# Editing a minibinder against an HTH-like domain-containing protein

The target was an HTH-like domain-containing protein from Bacteroidales.

Target sequence: MNIIDLAKELDLFYEIGKSRKECNALVQCFGIKYANVIQERGIKPEDIVEKSNLRGTKYATELRKGMKLSKYVCLNENFML

Starting binder: SKSIKEIFEIIKNFSPDSVVRLMVIGLMSKGGPFELKSKNPSDEDLRDFRDLLLKEGLISEDQVEYVDEFLRIIKEQ

Co-folded model of the target and the binder:
């Protein structure tokens, strides 16, 4: 996945969160799911946000929280929340 | 000590817009959307996880004991 693919996935998680009033939770879930990809590619969370519909917001903070949590928990690839 | 269901209800009433609530729901059963990354986490691993939740503001100090109990029960499943 490249940064454009990651930004599209972030938009998808955000839209799910928006429909449930759980945007912070779903952006954190994105961080959990994609932490390894983001880190292995040296991509900055802020750059993903800037290429998404969340540009100009502080959701990189929530994304980073999710990435830190990925050390302890993983999201099953076959299930979405 | 409290049952997993009682702990779940207490944690579920945490901040509704945080991944903690979703993790509690998702970790309660095998094959759910969340799994602990280690299949046999040490007590230190679980403590470090709880401390991260606290540091990041995902739980508060008064919730620490319930999260500890939840993680202990999940580890033993």
């Amino acid at each position: 996945m490249n940064i454009i693919d990651l930004a599209k996935e972030l938009d998808l998680f955000y839209e799910i969160g928006k429909s449930r009033k759980e945007c912070n939770a779903l952006v954190q879930c994105f961080g959990i799911k994609y932490a390894n990809v983001i880190q292995e590619r040296g991509i900055k969370p802020e750059d993903i946000v800037e290429k998404s519909n969340l540009r100009g917001t502080k959701y990189a903070t929530e994304l980073r929280k999710g990435m830190k949590l990925s050390k302890y928990v993983c999201l099953n690839e076959n299930f979405m929340l | 000590s409290k049952s997993i269901k009682e702990i779940f209800e207490i944690i579920k009433n945490f901040s509704p817009d945080s991944v903690v609530r979703l993790m509690v729901i998702g970790l309660m059963s095998k094959g759910g959307p969340f799994e602990l990354k280690s299949k046999n986490p040490s007590d230190e691993d679980l403590r470090d996880f709880r401390d991260l939740l606290l540091k990041e503001g995902l739980i508060s100090e008064d919730q620490v004991e319930y999260v500890d109990e939840f993680l202990r029960i999940i580890k033993e499943q």

All structures and outcomes here were computed, and none was confirmed by experiment.

## Phe49Gly and Leu52Met

Phe49Gly with Leu52Met gave a predicted loss against the starting design. In the binder's third helix, Phe49 had rested against target Leu69, Tyr72 and Val73, whereas glycine only grazed Tyr72. Met52 kept the leucine's partners, so the missing aromatic ring was the likelier cause.

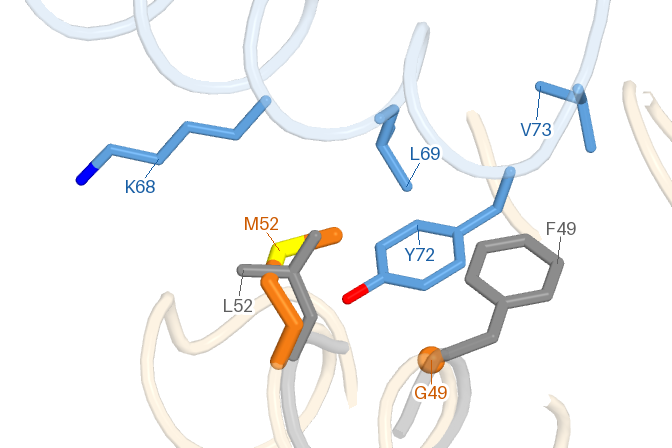
Leu52Met and Phe49Gly, with old side chains gray, new ones orange, and target Lys68, Leu69, Tyr72 and Val73 blue. Dashes in these pictures mark polar contacts in a single prediction; the text follows the consensus of the predictions, so the two can differ.

## Ser18Asn and Leu52Phe

Ser18Asn plus Leu52Phe came out behind the start in the prediction. Binder loop position 18 stayed marginal, and Phe52 still met target Lys68, Leu69 and Tyr72. However, binder Phe49 and Leu53 both lost target Leu69, suggesting that the bulkier ring disturbed its neighbours.

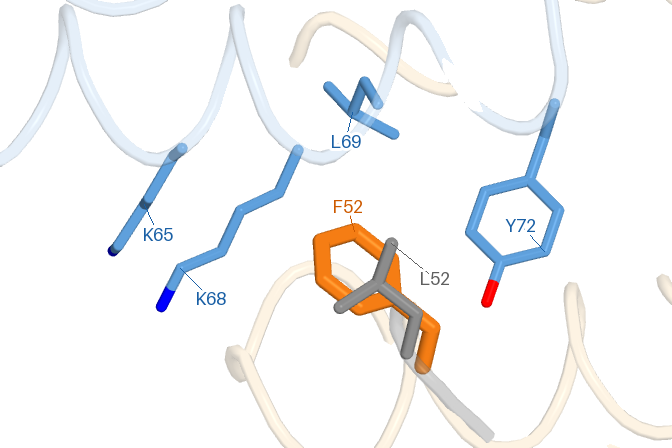
Leu52Phe beside target Lys65, Lys68, Leu69 and Tyr72.

## Phe34Ile and Glu56Asp

Combining Phe34Ile and Glu56Asp left the prediction about level, so the start remained the current lead. On the binder's strand, Ile34 kept target Val73 but gave up Leu75 and Leu81. Asp56, in the third helix, preserved the salt bridge to target Lys68. New packing by binder Val19 may have offset the losses.

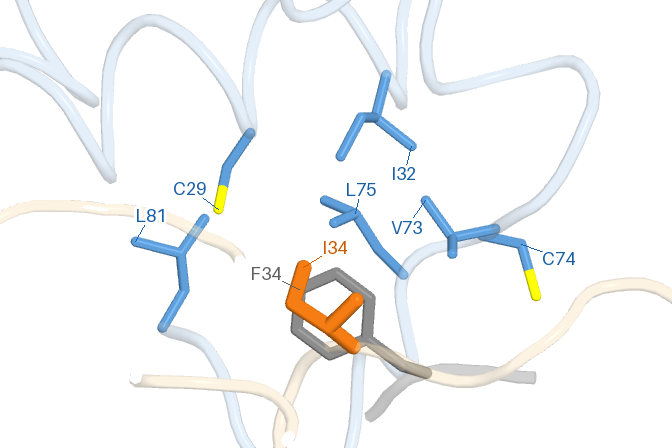
Phe34Ile with target Val73, Leu75 and Leu81.

## Pro33Gly and Glu35Ser

Pro33Gly and Glu35Ser brought a predicted gain, and this variant became the current lead. In the binder's loop, Gly33 shed proline's contacts with target Phe79 and Leu81 but kept its backbone hydrogen bond to Asn76. On the strand, Ser35 stayed paired with target Cys74 and added a hydrogen bond to Asn76.

The backbones of binder Gly31 and Phe34 also gained bonds to target Asn78 and Asn76, respectively. A more flexible loop and a smaller polar side chain may have fitted this stretch better, though neither edit was tested alone.

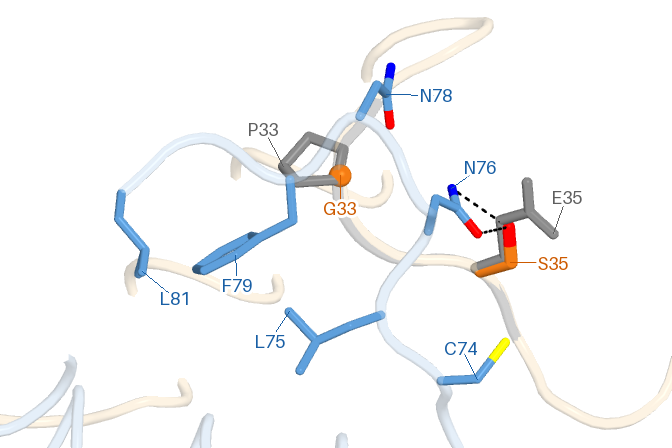
Pro33Gly and Glu35Ser along target Cys74, Asn76, Asn78, Phe79 and Leu81.

## Val19Ala and Lys37Arg

The prediction hardly moved with Val19Ala and Lys37Arg, and neither was kept. Ala19, in the binder's second helix, met target Gln28 as valine had. In the loop, Arg37 retained lysine's contacts with target Ser70, Lys71 and Tyr72 and added Val73, while binder Phe49 lost target Leu69.

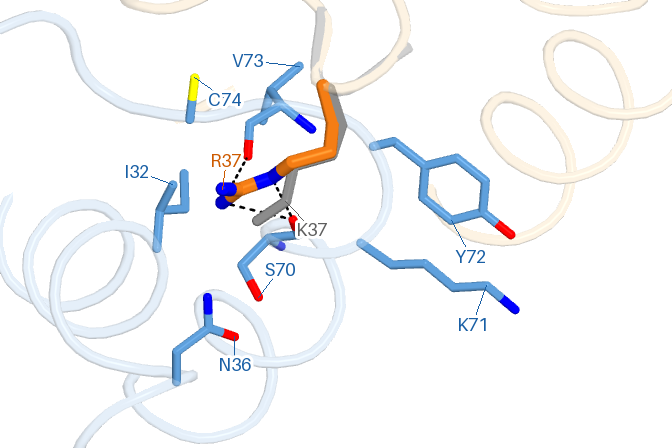
Lys37Arg near target Ser70, Lys71, Tyr72 and Val73.

## Met23Arg and Gly32Thr

A large predicted loss followed Met23Arg and Gly32Thr. Met23, in the binder's second helix, had covered target Val73, a greasy spot probably unsuited to a charge, and arginine found no stable partner. Thr32 traded a backbone bond to target Asn76 for packing against Phe79 and Met80. Binder Asp17 also lost its bonds to the target backbone, so the damage extended beyond the edited sites.

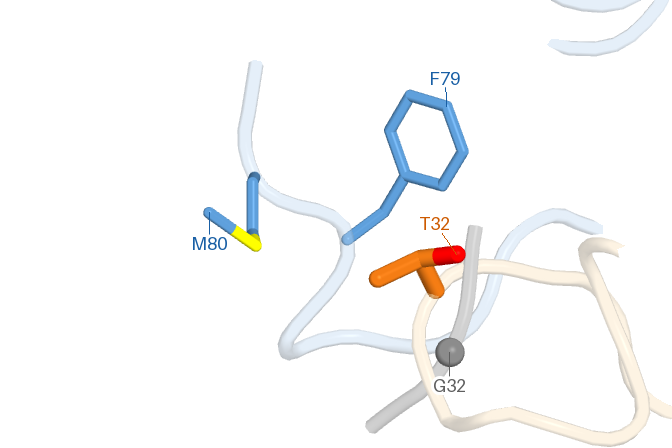
Gly32Thr by target Phe79 and Met80, with the old binder superimposed on the new pose.

## Phe49Gly and Glu56Arg

The variant carrying Phe49Gly and Glu56Arg came out far behind in the prediction. It could not be placed reliably on the target, so its contacts were unknown. Removing the ring from target Leu69, Tyr72 and Val73 while putting a positive charge near target Lys65 and Lys68 plausibly undermined the binder's third helix.

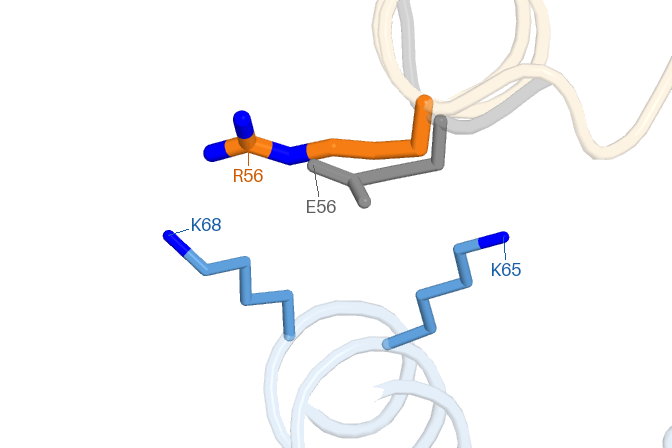
Glu56Arg with target Lys65 and Lys68.

## Asp17Pro, Val19Leu and Phe34Arg

Together, Asp17Pro, Val19Leu and Phe34Arg produced a large predicted loss. Binder loop residue Asp17 had hydrogen-bonded to the backbone of target Cys23, Asn24 and Ala25, which proline's side chain cannot do. Leu19 exchanged target Gln28 for Ile32, and Arg34 lost the ring's packing against target Val73, Leu75 and Phe79. Any of the three could have contributed.

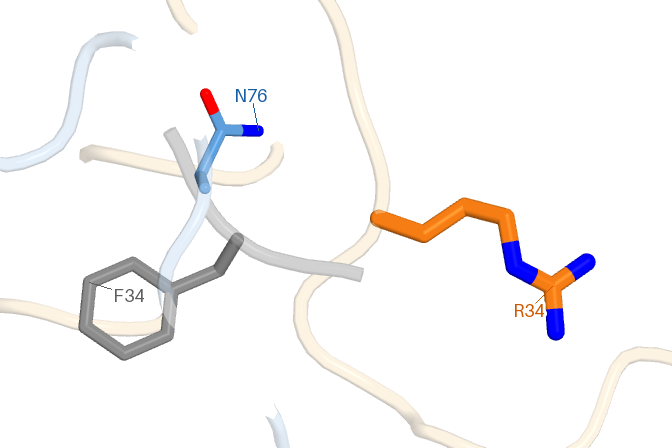
Phe34Arg near target Asn76, with the old binder overlaid on the new pose.

## Ser18Leu and Gly31Thr

With Ser18Leu and Gly31Thr, the design fell behind the current lead in the prediction. Leu18 gained packing against target Glu22 and Ala25, and Thr31 kept the backbone bond to target Asn78. Binder Asp17, though, lost its bonds to the backbone of target Cys23 and Asn24, which perhaps cost more than the packing repaid.

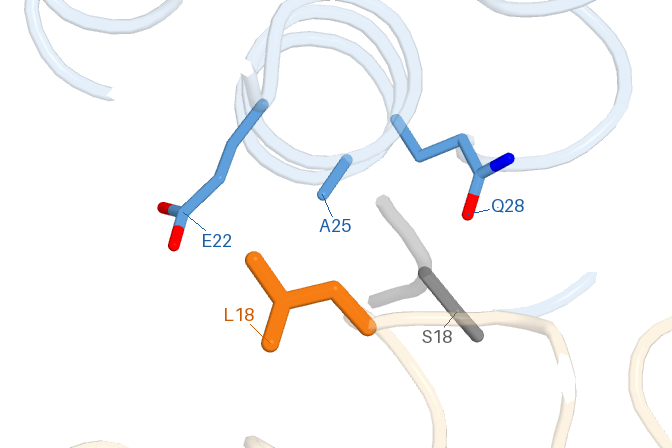
Ser18Leu facing target Glu22, Ala25 and Gln28.

## Val19Ile and Met23Ile

Val19Ile and Met23Ile came out ahead in the prediction and were both carried forward. Binder Val19 had engaged only target Gln28; isoleucine gave up the hydrogen bond there but nestled among target Ala25, Gln28, Cys29 and Leu69. Ile23 still covered target Val73, while binder Asp17 lost its bond to target Cys23. Fuller hydrophobic packing at position 19 was a plausible explanation, although the two edits were not separated.

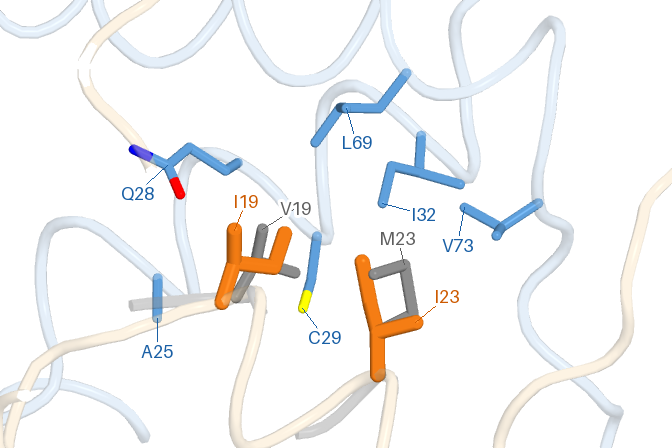
Val19Ile and Met23Ile among target Ala25, Gln28, Cys29, Leu69 and Val73.

## Ile11Val, Leu22Lys and Leu36Phe

Ile11Val, Leu22Lys and Leu36Phe amounted to a predicted draw, leaving the current lead in place. Lys22, in the binder's second helix, formed a salt bridge with target Glu22, but binder Arg21 lost its own, and the lysine sat near the like-charged target Arg20. On the strand, Phe36 leaned on target Val73, while position 11 in the first helix made no lasting contact.

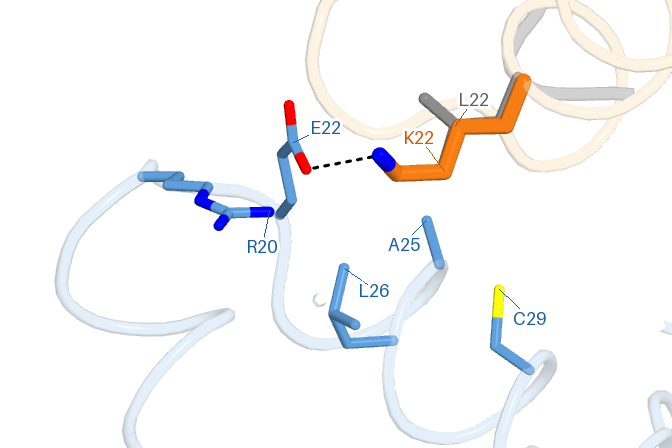
Leu22Lys with target Arg20, Glu22 and Ala25.

## Ile23Gln, Phe49Pro and Glu56Lys

Introducing Ile23Gln, Phe49Pro and Glu56Lys caused a large predicted loss, with no trustworthy placement of the binder. The old contacts suggested several reasons: a polar group facing target Val73, a helix-breaking proline replacing the ring against target Tyr72, and a reversed charge beside target Lys68.

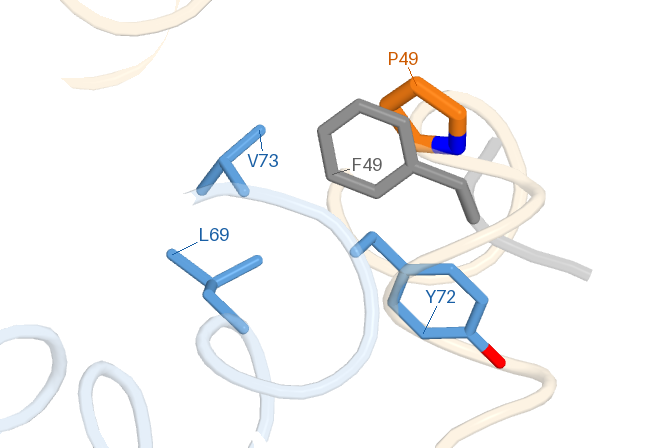
Phe49Pro by target Leu69, Tyr72 and Val73, with the variant superimposed on the earlier design's pose.

## Arg21Asp, Gly32Thr and Asp48Val

Arg21Asp, Gly32Thr and Asp48Val finished far behind in the prediction. Binder Asp21 could not replace arginine's salt bridge to target Glu22, and Thr32 again lost the backbone bond to target Asn76, this time touching Asn78. Val48, in the third helix, stayed against target Tyr72. The first two edits therefore looked the likelier causes.

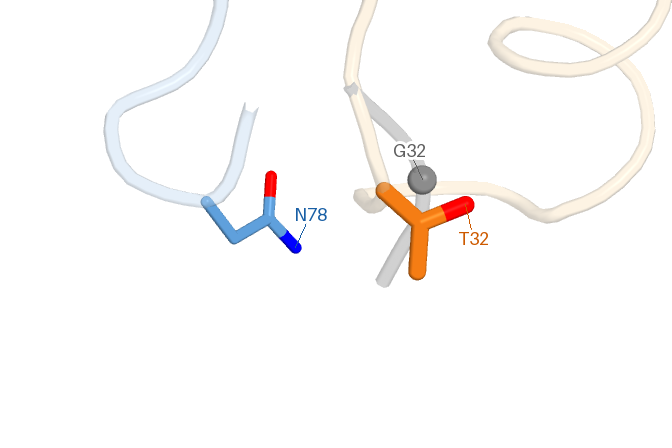
Gly32Thr next to target Asn78.

## Pro16Lys and Ile25Leu

Pro16Lys with Ile25Leu made no appreciable predicted difference and was not adopted. In the binder's loop, Lys16 only brushed target Lys21 and Glu22, little more than proline had done. Binder position 25, in the second helix, had no consistent target partner with either residue.

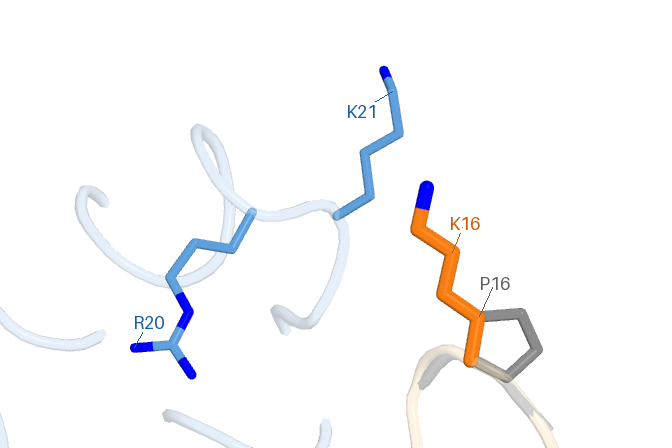
Pro16Lys near target Arg20 and Lys21.

## Pro16Lys, Leu22Lys and Leu27Ile

Pro16Lys, Leu22Lys and Leu27Ile yielded a predicted gain, making this variant the current lead. Binder Lys16 now hydrogen-bonded to the backbone of target Arg20. Despite that arginine's nearby charge, binder Lys22 took over Arg21's salt bridge to target Glu22 and lay against target Ala25 and Leu26, which leucine had only skimmed.

Each lysine had appeared in a variant that came out level, so they may have worked together. Ile27, in the binder's second helix, made no stable target contact, but an indirect contribution remained possible.

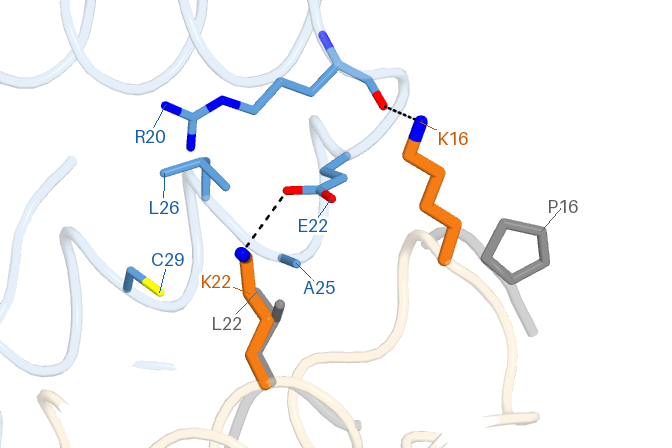
Leu22Lys and Pro16Lys around target Arg20, Glu22, Ala25 and Leu26.

## Lys16Arg and Ser35Lys

Lys16Arg and Ser35Lys roughly tied with the current lead in the prediction and were set aside. Both swapped a hydrogen bond for packing, Arg16 against target Lys21 and Glu22, and Lys35 against target Cys74 and Asn76. The backbone pairing with target Cys74 survived.

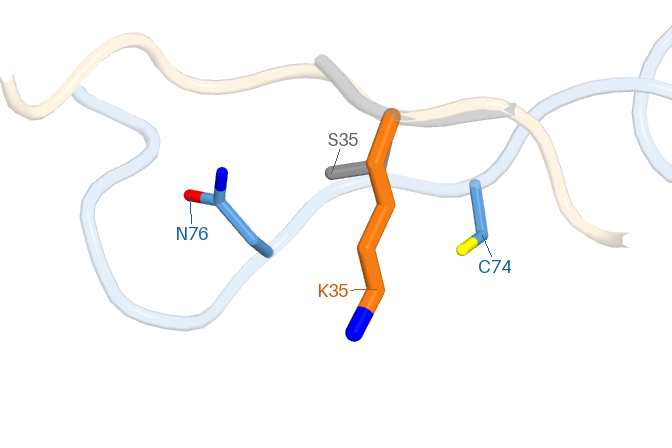
Ser35Lys alongside target Cys74 and Asn76.

## Ser35Arg and Glu56His

After Ser35Arg and Glu56His, the prediction was essentially unchanged, and the current lead stood. Arg35 maintained the hydrogen bonds to target Cys74 and Asn76. His56 lost the salt bridge but lay against target Lys65 and Lys68, suggesting that an acid was dispensable here.

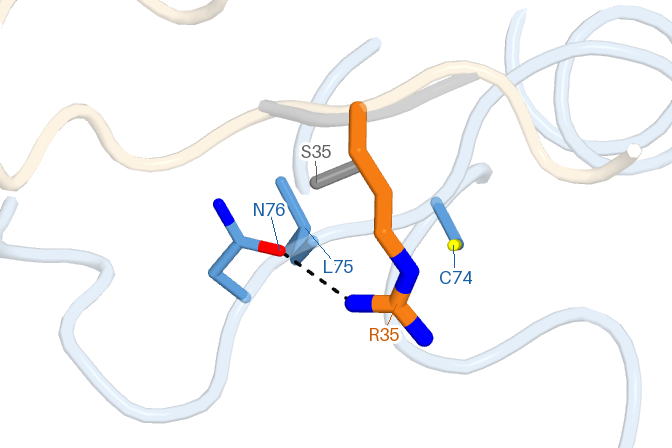
Ser35Arg with target Cys74, Leu75 and Asn76.

## The final design

The best design combined Pro16Lys, Val19Ile, Leu22Lys, Met23Ile, Leu27Ile, Pro33Gly and Glu35Ser. It came out far ahead of the start in the prediction, with a confidently modelled interface.

Final binder: SKSIKEIFEIIKNFSKDSIVRKIVIGIMSKGGGFSLKSKNPSDEDLRDFRDLLLKEGLISEDQVEYVDEFLRIIKEQ

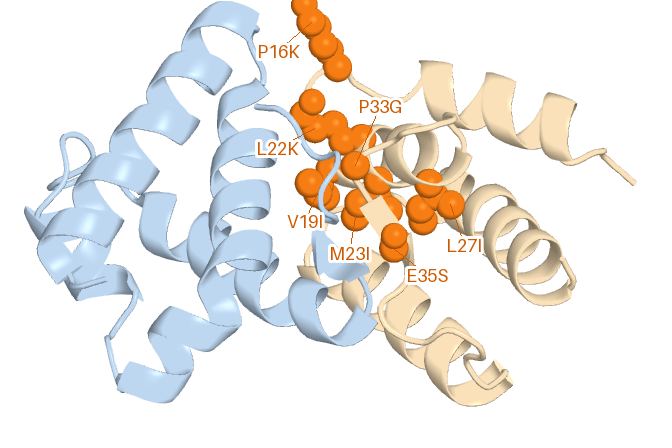
The final complex, with the target pale blue, the binder pale orange and side chains that differ from the start as orange spheres.

## What this target wants from a binder

The predictions favored hydrophobic binder residues over target Leu69, Tyr72 and Val73: isoleucines at 19 and 23, Phe49 and Leu52. Along target Cys74 to Asn76, they favored backbone pairing, with glycines at binder positions 32 and 33 and a hydrophobic residue at 34, while position 35 accepted serine, lysine or arginine. Around target Arg20 to Ala25, they favored binder Asp17 for hydrogen bonds to the backbone, flanked by Lys16 and Lys22, the latter pairing with target Glu22.

Because edits came in groups, the warnings are inferences. In the binder, the predictions argued against removing Phe49 or Asp17, enlarging position 18, or placing phenylalanine at 52 or threonine at 32. They also disfavored variants with an acid at 21, a polar or charged residue at 23, arginine at 34, or lysine or arginine at 56.